# Tuning a minibinder against a TonB C-terminal domain protein

The target is a TonB C-terminal domain-containing protein from the Chryseobacterium group.

Target sequence: MNKFLYIIFLLPTFLFPQSSKWDYIGNINFDETTDRKDFILCNENQIYQYFNDSKGFQYEGEKIAIEDEFQKKYNSGNVKKENAWIRIRFIVNCMGRSDRFRILTANYDYEPIEIDKNITSQLLEITKNLKGWIPKQERGGKIDYYQYLIFKIKDGKINEILP

Its site includes a helix carrying W22, Y24 and I25, strands carrying W85, R87, L104 and I150, and loops carrying N27, Q49, F51 and Y110. The binder, an 84-residue miniprotein, meets this surface with its first two helices.

Starting design: MTEEDRKELIQYAKGMFDGYEDDPEEYLISIKMFFKALKKKADDGEEIRSLAREYAELLRDHFGSFPESTRKEVEELIRELEAA

Folding the sequences together gives this model.
């Protein structure tokens, strides 16, 4: 009597998070085309929406330290003289590291536009290399939180950094 | 837009108010930027109108938190959202 045991080999199907067209304001899921695989969240299901508090950025040296990094590293010499609002949104994890960066660029009427990538790529690269983010604590321990920077670009130069 | 996306966008907007009590002008910039982006990226005008009504309600509920100098701009934004 030949009995064939059918072993169904179930390949693990990992549903990788996919980028959403809404991730500049909603949840930022992992996207392997842009995000680091070694960026670990403490709780993927609970990333806090955190904005500026009464003491400013949660960054060592606060806003001035951030402004100094952009003043030192941003080069407006060979960019087009464009005007825009640029919002870079990302996650600061429970260890104070940052990743999952998303960019929204708009004109001064707040309509989405594309501008000279030499502007946006520099801002993104400098933002990625900011190393002073402070881990936050909430009830139950250290958390992952959303952070952003807003750049007012005037004639290709950084006119203002918010918050 | 999925219902999950809609819930996340609304929850994000509410969280912005929790964080923005000390910087309402920056909040207005953010709301304008992403509402305009939502209008451009949405597949359905009703998605946008529903979300815009929620945002307008949030702005009305927090109106007293805005400095006097920004209130005209807030009123204009509310009207834009309600007319979406």
């Amino acid at each position: 009597m030949n009995k064939f045991l059918y072993i169904i080999f179930l390949l693990p199907t990992f549903l990788f998070p996919q980028s959403s067209k809404w991730d500049y304001i909603g949840n930022i899921n992992f996207d392997e085309t842009t995000d680091r695989k070694d960026f670990i969240l403490c709780n993927e299901n609970q990333i806090y929406q955190y904005f500026n508090d009464s003491k400013g950025f949660q960054y060592e040296g606060e806003k001035i330290a951030i402004e100094d990094e952009f003043q030192k590293k941003y080069n407006s010499g060979n960019v087009k003289k464009e005007n825009a609002w640029i919002r870079i949104r990302f996650i600061v994890n429970c260890m104070g590291r940052s990743d999952r960066f998303r960019i929204l660029t708009a004109n001064y009427d707040y309509e989405p536009i594309e501008i000279d990538k030499n502007i946006t790529s520099q801002l993104l690269e400098i933002t990625k290399n900011l190393k002073g983010w402070i881990p936050k604590q909430e009830r139950g321990g250290k958390i992952d939180y959303y952070q952003y920077l807003i750049f007012k670009i005037k004639d290709g130069k950084i006119n203002e950094i918010l918050p | 837009m999925t219902e999950e996306d809609r819930k996340e966008l609304i929850q994000y907007a509410k969280g912005m108010f929790d964080g923005y009590e000390d910087d309402p002008e920056e909040y207005l910039i953010s709301i304008k930027m992403f509402f305009k982006a939502l209008k451009k990226k949405a597949d359905d005008g009703e998605e946008i109108r529903s979300l815009a009504r929620e945002y307008a309600e949030l702005l009305r509920d927090h109106f007293g938190s805005f400095p006097e100098s920004t209130r005209k701009e807030v009123e204009e934004l509310i009207r834009e959202l309600e007319a979406a």

None of these binders has been made or tested, so all structures and outcomes are computed predictions. Each trial mutates the best design so far, and only improvements carry forward.

## Trial 1: D23S and S30D

Problem: With D23S and S30D in the binder, is the complex predicted to be more or less stable?

Solution: Less stable. D30, on the second helix, forms a salt bridge with target R87, which serine only grazes. However, loop position 23 loses its faint touch on target P163, and binder E26 comes off target Y148 and I150. Those losses may outweigh the new charge pair.

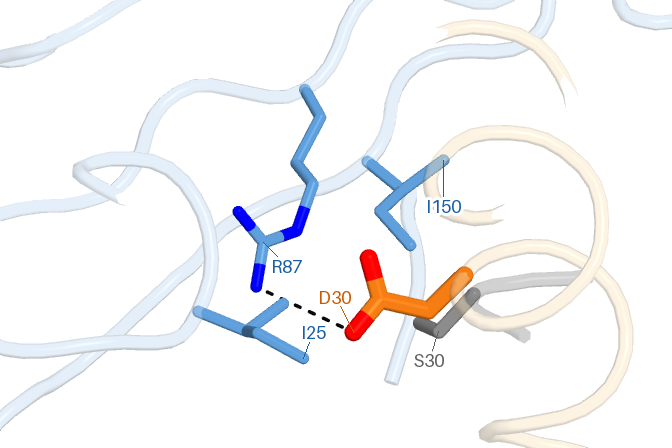
S30D beside target I25, R87 and I150, with the old side chain gray, the new one orange and target residues blue. These views use one predicted model apiece and draw its polar contacts as dashes; the discussion ignores those that don't recur across predictions.

## Trial 2: M33Y and K36L

Problem: Up, down or flat: where do M33Y and K36L send predicted binding?

Solution: Far down. On the second helix, M33 normally nestles among target W85, R87, L104, A106 and Y110, while K36 pairs with target E111. The variant cannot be placed reliably on the target, so no new contacts explain the drop.

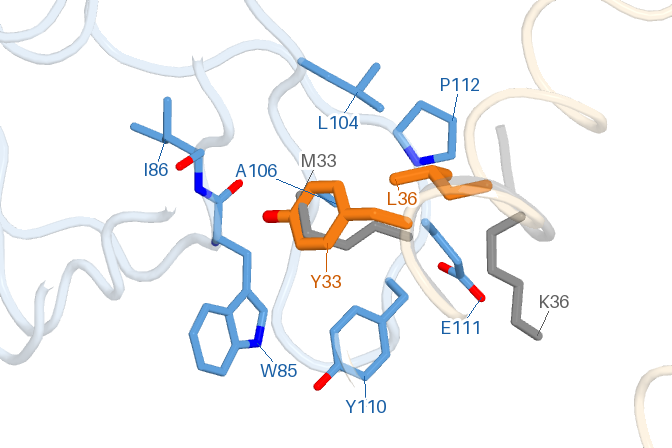
M33Y and K36L near target W85, L104, A106, Y110 and E111.

## Trial 3: D5E and F34D

Problem: Do D5E and F34D give the target a stronger predicted partner than the best design so far?

Solution: Yes, a stronger partner, and both carry forward. On the second helix, D34 gives up phenylalanine's contact with target Y24, stays against I25 and forms a salt bridge with R87. On the first, the longer E5 still touches target W22 and adds a hydrogen bond to S20. The nearby arginine plausibly lets an acid replace a hydrophobic ring, though either mutation could supply the gain.

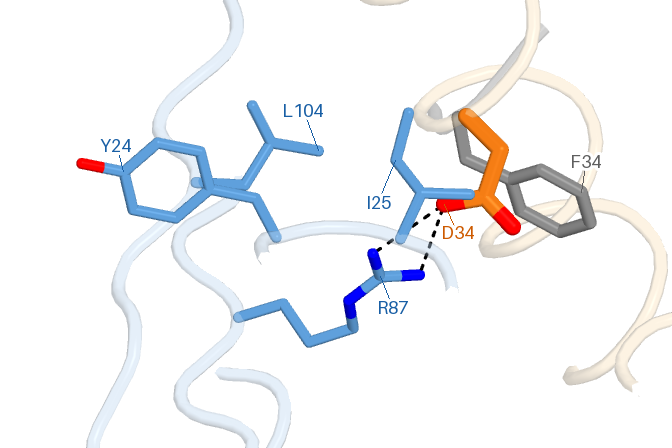
F34D among target Y24, I25, R87 and L104.

## Trial 4: Q11M

Problem: Would the Q11M variant be expected to outcompete the best design so far?

Solution: Plausibly not; they look evenly matched. Q11, on the first helix, only brushes target Q49, and methionine finds no lasting partner. Binder E5 loses its hydrogen bond to target S20 at no apparent cost.

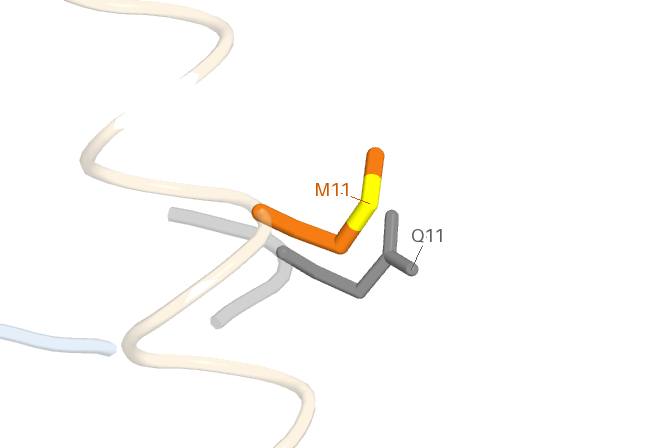
Q11M, with no target residue close enough to draw.

## Trial 5: K32L, D34E, L38W and D43K

Problem: Does a variant with K32L, D34E, L38W and D43K retain less predicted affinity?

Solution: Yes, it retains less. Along the second helix, L32 keeps the contact with target Y110, and E34 keeps the bridge to target R87. But W38 loses leucine's contact with target I25, and reversing the charge at 43 breaks a salt bridge with target K21. Either loss could contribute.

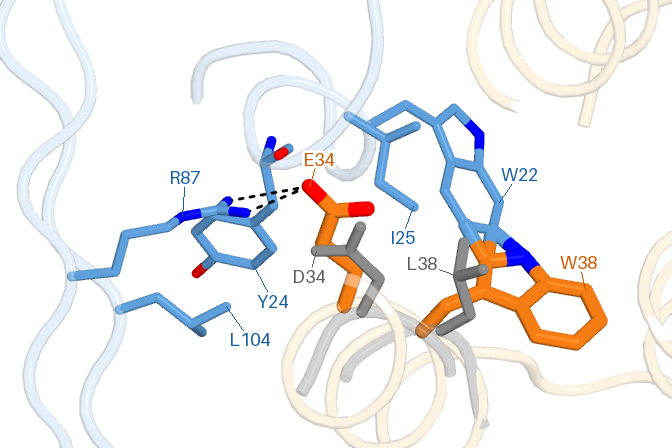
D34E and L38W near target W22, Y24, I25 and R87.

## Trial 6: G19Q and D23Y

Problem: If G19Q and D23Y go in, is the modelled complex more or less stable?

Solution: More stable, so both stay. G19, on the first helix, merely skims target F51 and N52, whereas glutamine rests on target Q49 and hydrogen-bonds to its backbone. Loop position 23 has no steady contact before or after. Glutamine's reach is the more visible explanation, but binder E26 and M33 also gain packing, on target I150 and Y110 respectively.

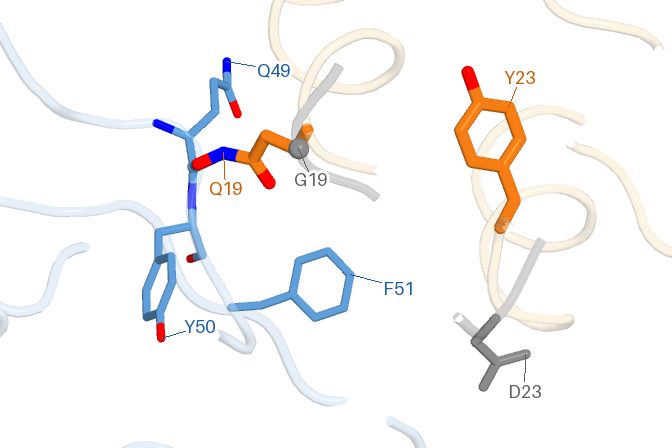
G19Q and D23Y with target Q49, Y50 and F51.

## Trial 7: E8D and M33F

Problem: Is predicted binding up, down or flat with E8D and M33F?

Solution: Down. D8, on the first helix, hydrogen-bonds to target N27, which glutamate hardly touches. F33 keeps methionine's neighbors and adds target R87, while binder A37 loses target L104. These contacts alone do not explain the decline.

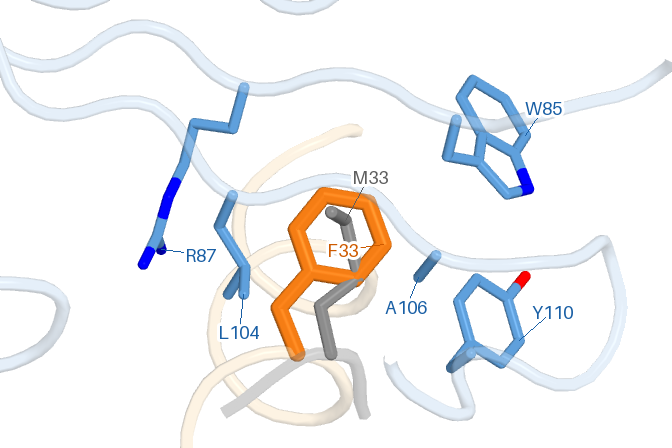
M33F among target W85, R87, L104, A106 and Y110.

## Trial 8: E8D

Problem: Does E8D alone make a stronger predicted partner?

Solution: Yes, and it is kept. The shorter acid again packs against target N27 and hydrogen-bonds to it, suggesting that its length suits the gap. Binder Q11 also bonds to N27, and binder Y20 to the backbone of target F51. This singles out M33F as the liability in trial 7, perhaps because a rigid ring fits less well than flexible methionine.

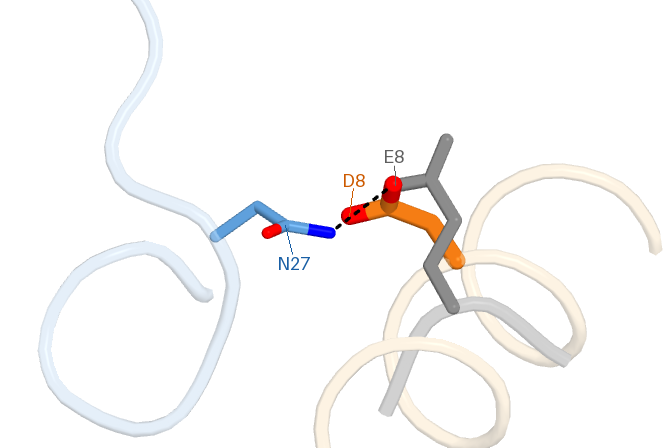
E8D beside target N27.

## Trial 9: G15A, M16E, K36Y and A37Y

Problem: Should we expect a variant with G15A, M16E, K36Y and A37Y to outcompete the best design so far?

Solution: Yes, plausibly, and all four carry forward. Where alanine touches target Y24 and L104, Y37 also reaches K21, I25 and P112 and hydrogen-bonds to the K21 backbone. Y36 keeps target Y110 but lets go of E111. On the first helix, A15 settles against target Q49, and E16 adds target F51. Tyrosine filling spare room at 37 is an appealing explanation, although this trial does not isolate it.

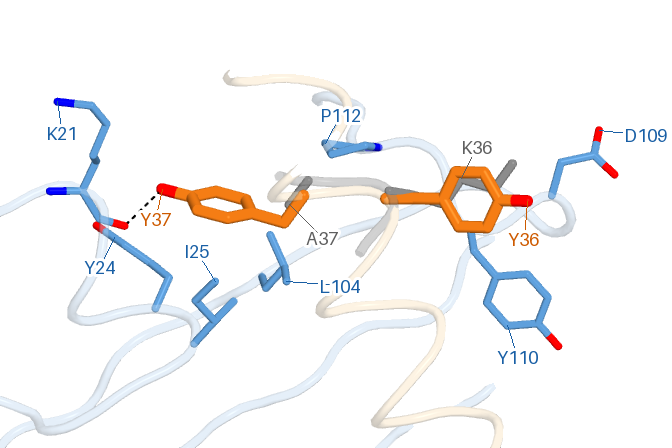
A37Y and K36Y with target K21, Y24, I25, L104, Y110 and P112.

## Trial 10: L9F, E26Q, I29V and L38K

Problem: Do L9F, E26Q, I29V and L38K leave the binder with less predicted affinity?

Solution: Yes, far less. F9 loses leucine's contact with target W22, and K38 puts a charge against the hydrophobic target residues W22 and I25. V29 keeps isoleucine's partners, and Q26 gains a hydrogen bond to the backbone of target Y148. Poorer packing around W22 may hurt, as may binder E25 approaching the like charge of target E160.

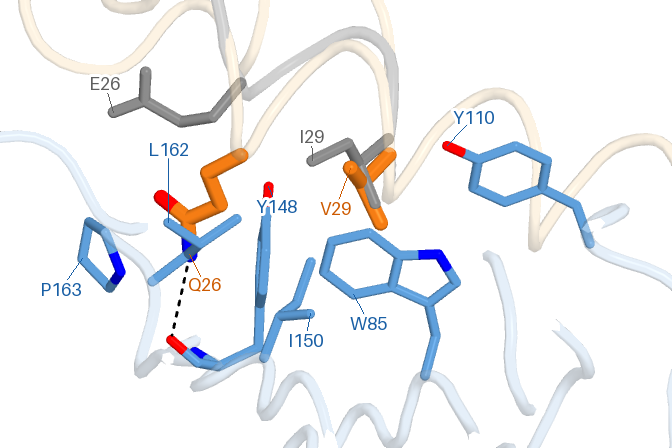
I29V and E26Q near target W85, Y110, Y148, I150, L162 and P163.

## Trial 11: I29E and Y36V

Problem: Would I29E and Y36V make the computed complex more or less stable?

Solution: Much less stable. I29, on the second helix, lies against target W85, Y110 and I150. Glutamate hydrogen-bonds to Y110 but loses I150 and sits against W85 and L162, where shielding its charge from water is probably costly. V36 touches more of the target than tyrosine does, yet binder Y37 loses target P112, so both mutations remain suspects.

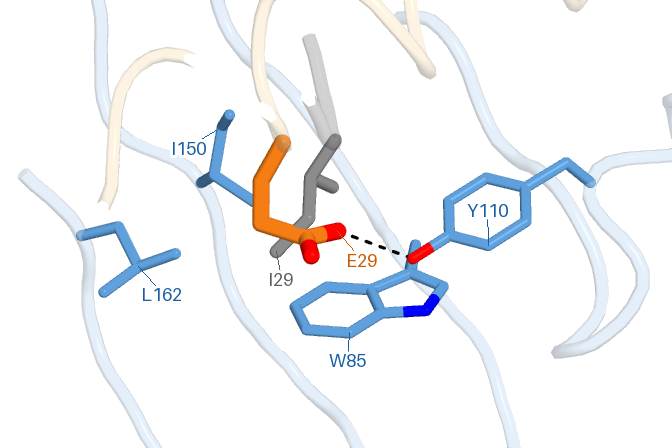
I29E among target W85, Y110, I150 and L162.

## Trial 12: E26L

Problem: Up, down or flat: what does E26L do to predicted binding?

Solution: Down. Early in the second helix, leucine keeps glutamate's contacts with target L162 and P163 and adds Y148. Farther away, binder E5 loses its hydrogen bond to target W22, and binder L9 slips off that ring. The local contacts do not explain the result.

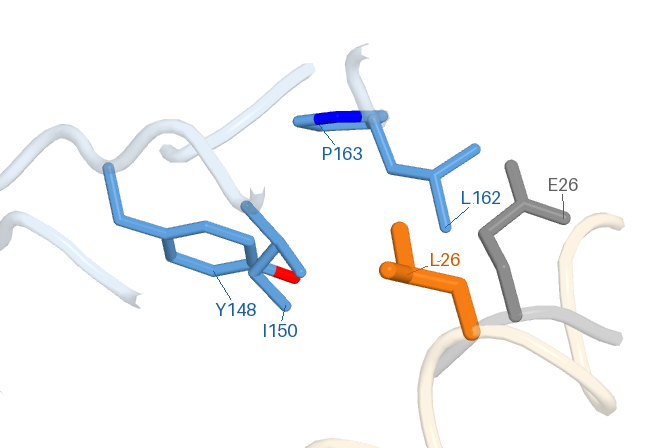
E26L beside target Y148, I150, L162 and P163.

## Trial 13: A15Q and Y27L

Problem: Are A15Q and Y27L predicted to give the target a stronger partner?

Solution: No, an equivalent one, so neither is kept. Q15 leans on target Q49 just as alanine does, and L27 gives up only a glancing touch on target Y148. The interface changes little.

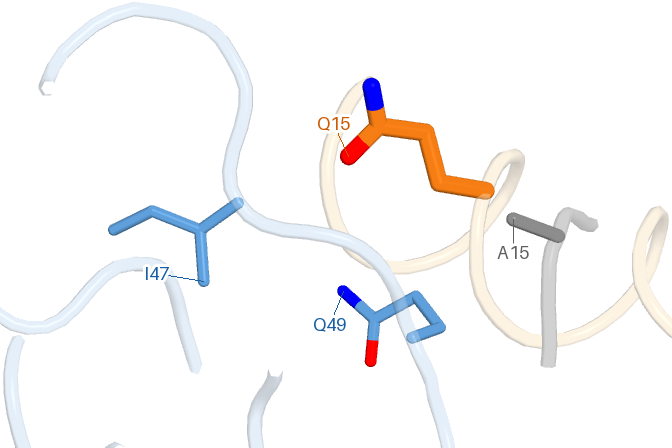
A15Q near target I47 and Q49.

## Trial 14: A15V and Y20K

Problem: Is a variant with A15V and Y20K expected to outcompete the best design so far?

Solution: No, it would plausibly lose. V15 still meets target Q49. In the binder's loop, Y20 lies across target F51, N52 and D53 and hydrogen-bonds to the backbone there, while lysine keeps only the F51 packing. Branched valine is also a poorer helix former than alanine, so the cause is unresolved.

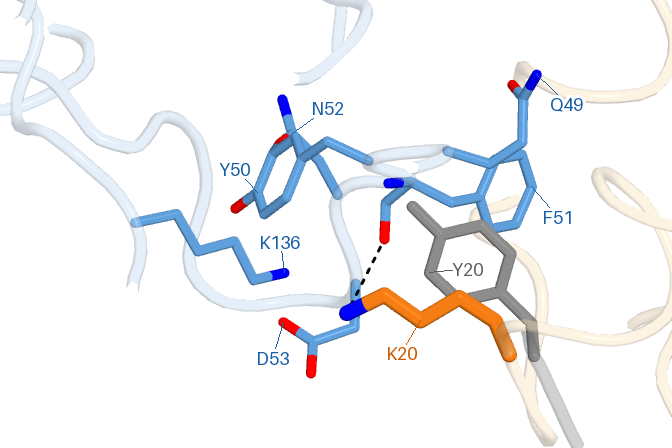
Y20K beside target F51, N52, D53 and K136.

## Trial 15: Y36Q and Y37R

Problem: Does the binder retain less predicted affinity with Y36Q and Y37R?

Solution: Yes, far less. Q36 holds target Y110 and adds E111. R37 keeps target Y24 and L104 but loses I25, P112 and K21, including the backbone hydrogen bond. This supports, without proving, a preference for tyrosine's broad ring and hydroxyl at 37.

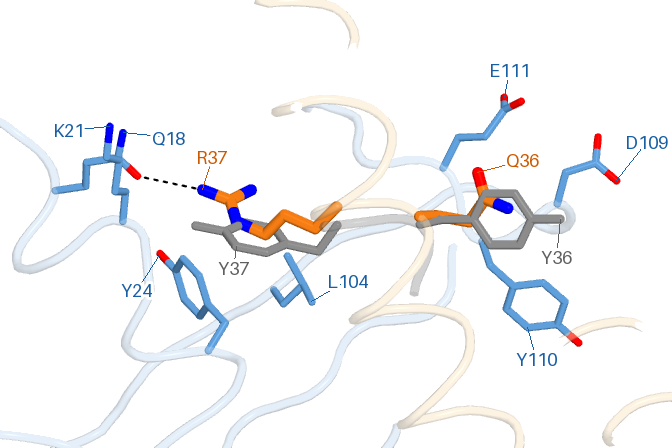
Y37R and Y36Q near target K21, Y24, L104, Y110 and E111.

## Trial 16: I29V and S30Y

Problem: With I29V and S30Y, is the modelled complex more or less stable?

Solution: Less stable. V29 keeps isoleucine's partners and adds target L162. Y30 packs against target R87, Y148 and I150 and keeps its backbone hydrogen bond to R87, but loses the one from serine's side chain. Binder Q19 and Y37 also come off target Q49 and P112 respectively, suggesting a small shift in how the binder sits.

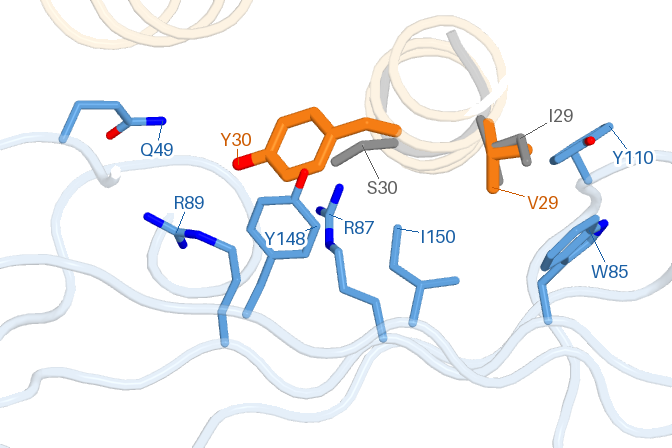
I29V and S30Y with target W85, R87, Y110, Y148 and I150.

## Trial 17: L9I and Y20D

Problem: Is predicted binding up, down or flat after L9I and Y20D?

Solution: Flat, so neither is kept. I9 preserves leucine's packing on target W22 and I25. D20 loses tyrosine's loop contacts and sits near the like charge of target D53. The contacts do not explain this tolerance, which cautions against blaming trial 14 simply on the missing tyrosine.

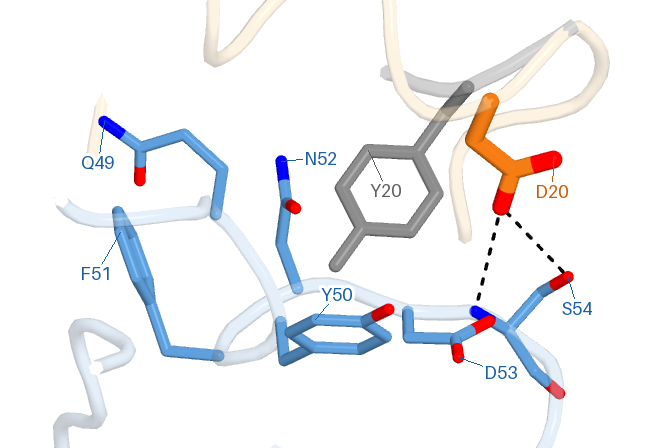
Y20D beside target F51, N52, D53 and S54.

## The resulting design

The best design overall comes from trial 9 and carries D5E, E8D, G15A, M16E, G19Q, D23Y, F34D, K36Y and A37Y. It is predicted to bind far better than the start, with a confidently modelled interface.

Final design: MTEEERKDLIQYAKAEFDQYEDYPEEYLISIKMDFYYLKKKADDGEEIRSLAREYAELLRDHFGSFPESTRKEVEELIRELEAA

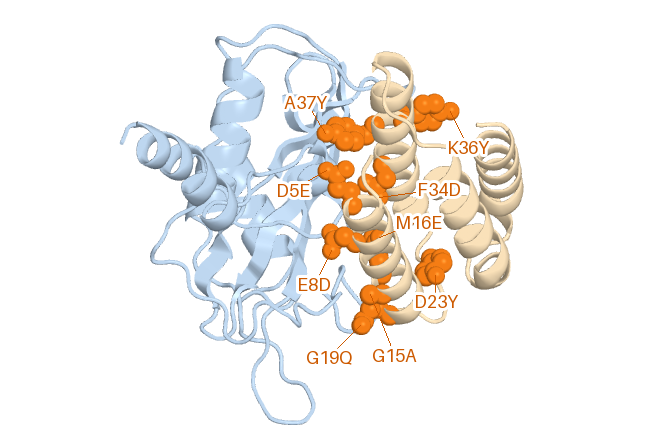
The whole final complex, with the target pale blue, the binder pale orange and side chains that differ from the start as orange spheres.

## What this target wants from a binder

On the binder's second helix, the predictions favor hydrophobic, nonaromatic I29 and M33 against target W85, and tyrosine at 37 spanning target Y24, I25, L104 and P112. Beside these, small polar S30 and acidic D34 engage target R87.

On the first helix, they favor a short acid at 8 for target N27 and an aliphatic residue at 9 for target W22 and I25. Binder Y12, A15, E16 and Q19 surround target Q49. Positions 11 and 27 look tolerant, and Y20 appears replaceable in at least one combination.

The predictions disfavor an aromatic ring at 33 and leucine at 26. Variants with a charge at 29, aspartate or tyrosine at 30, arginine at 37, or tryptophan or lysine at 38 also fare worse, though always alongside other mutations. Extra contacts alone do not reliably improve predicted binding, so match each side chain's size and chemistry to its surroundings.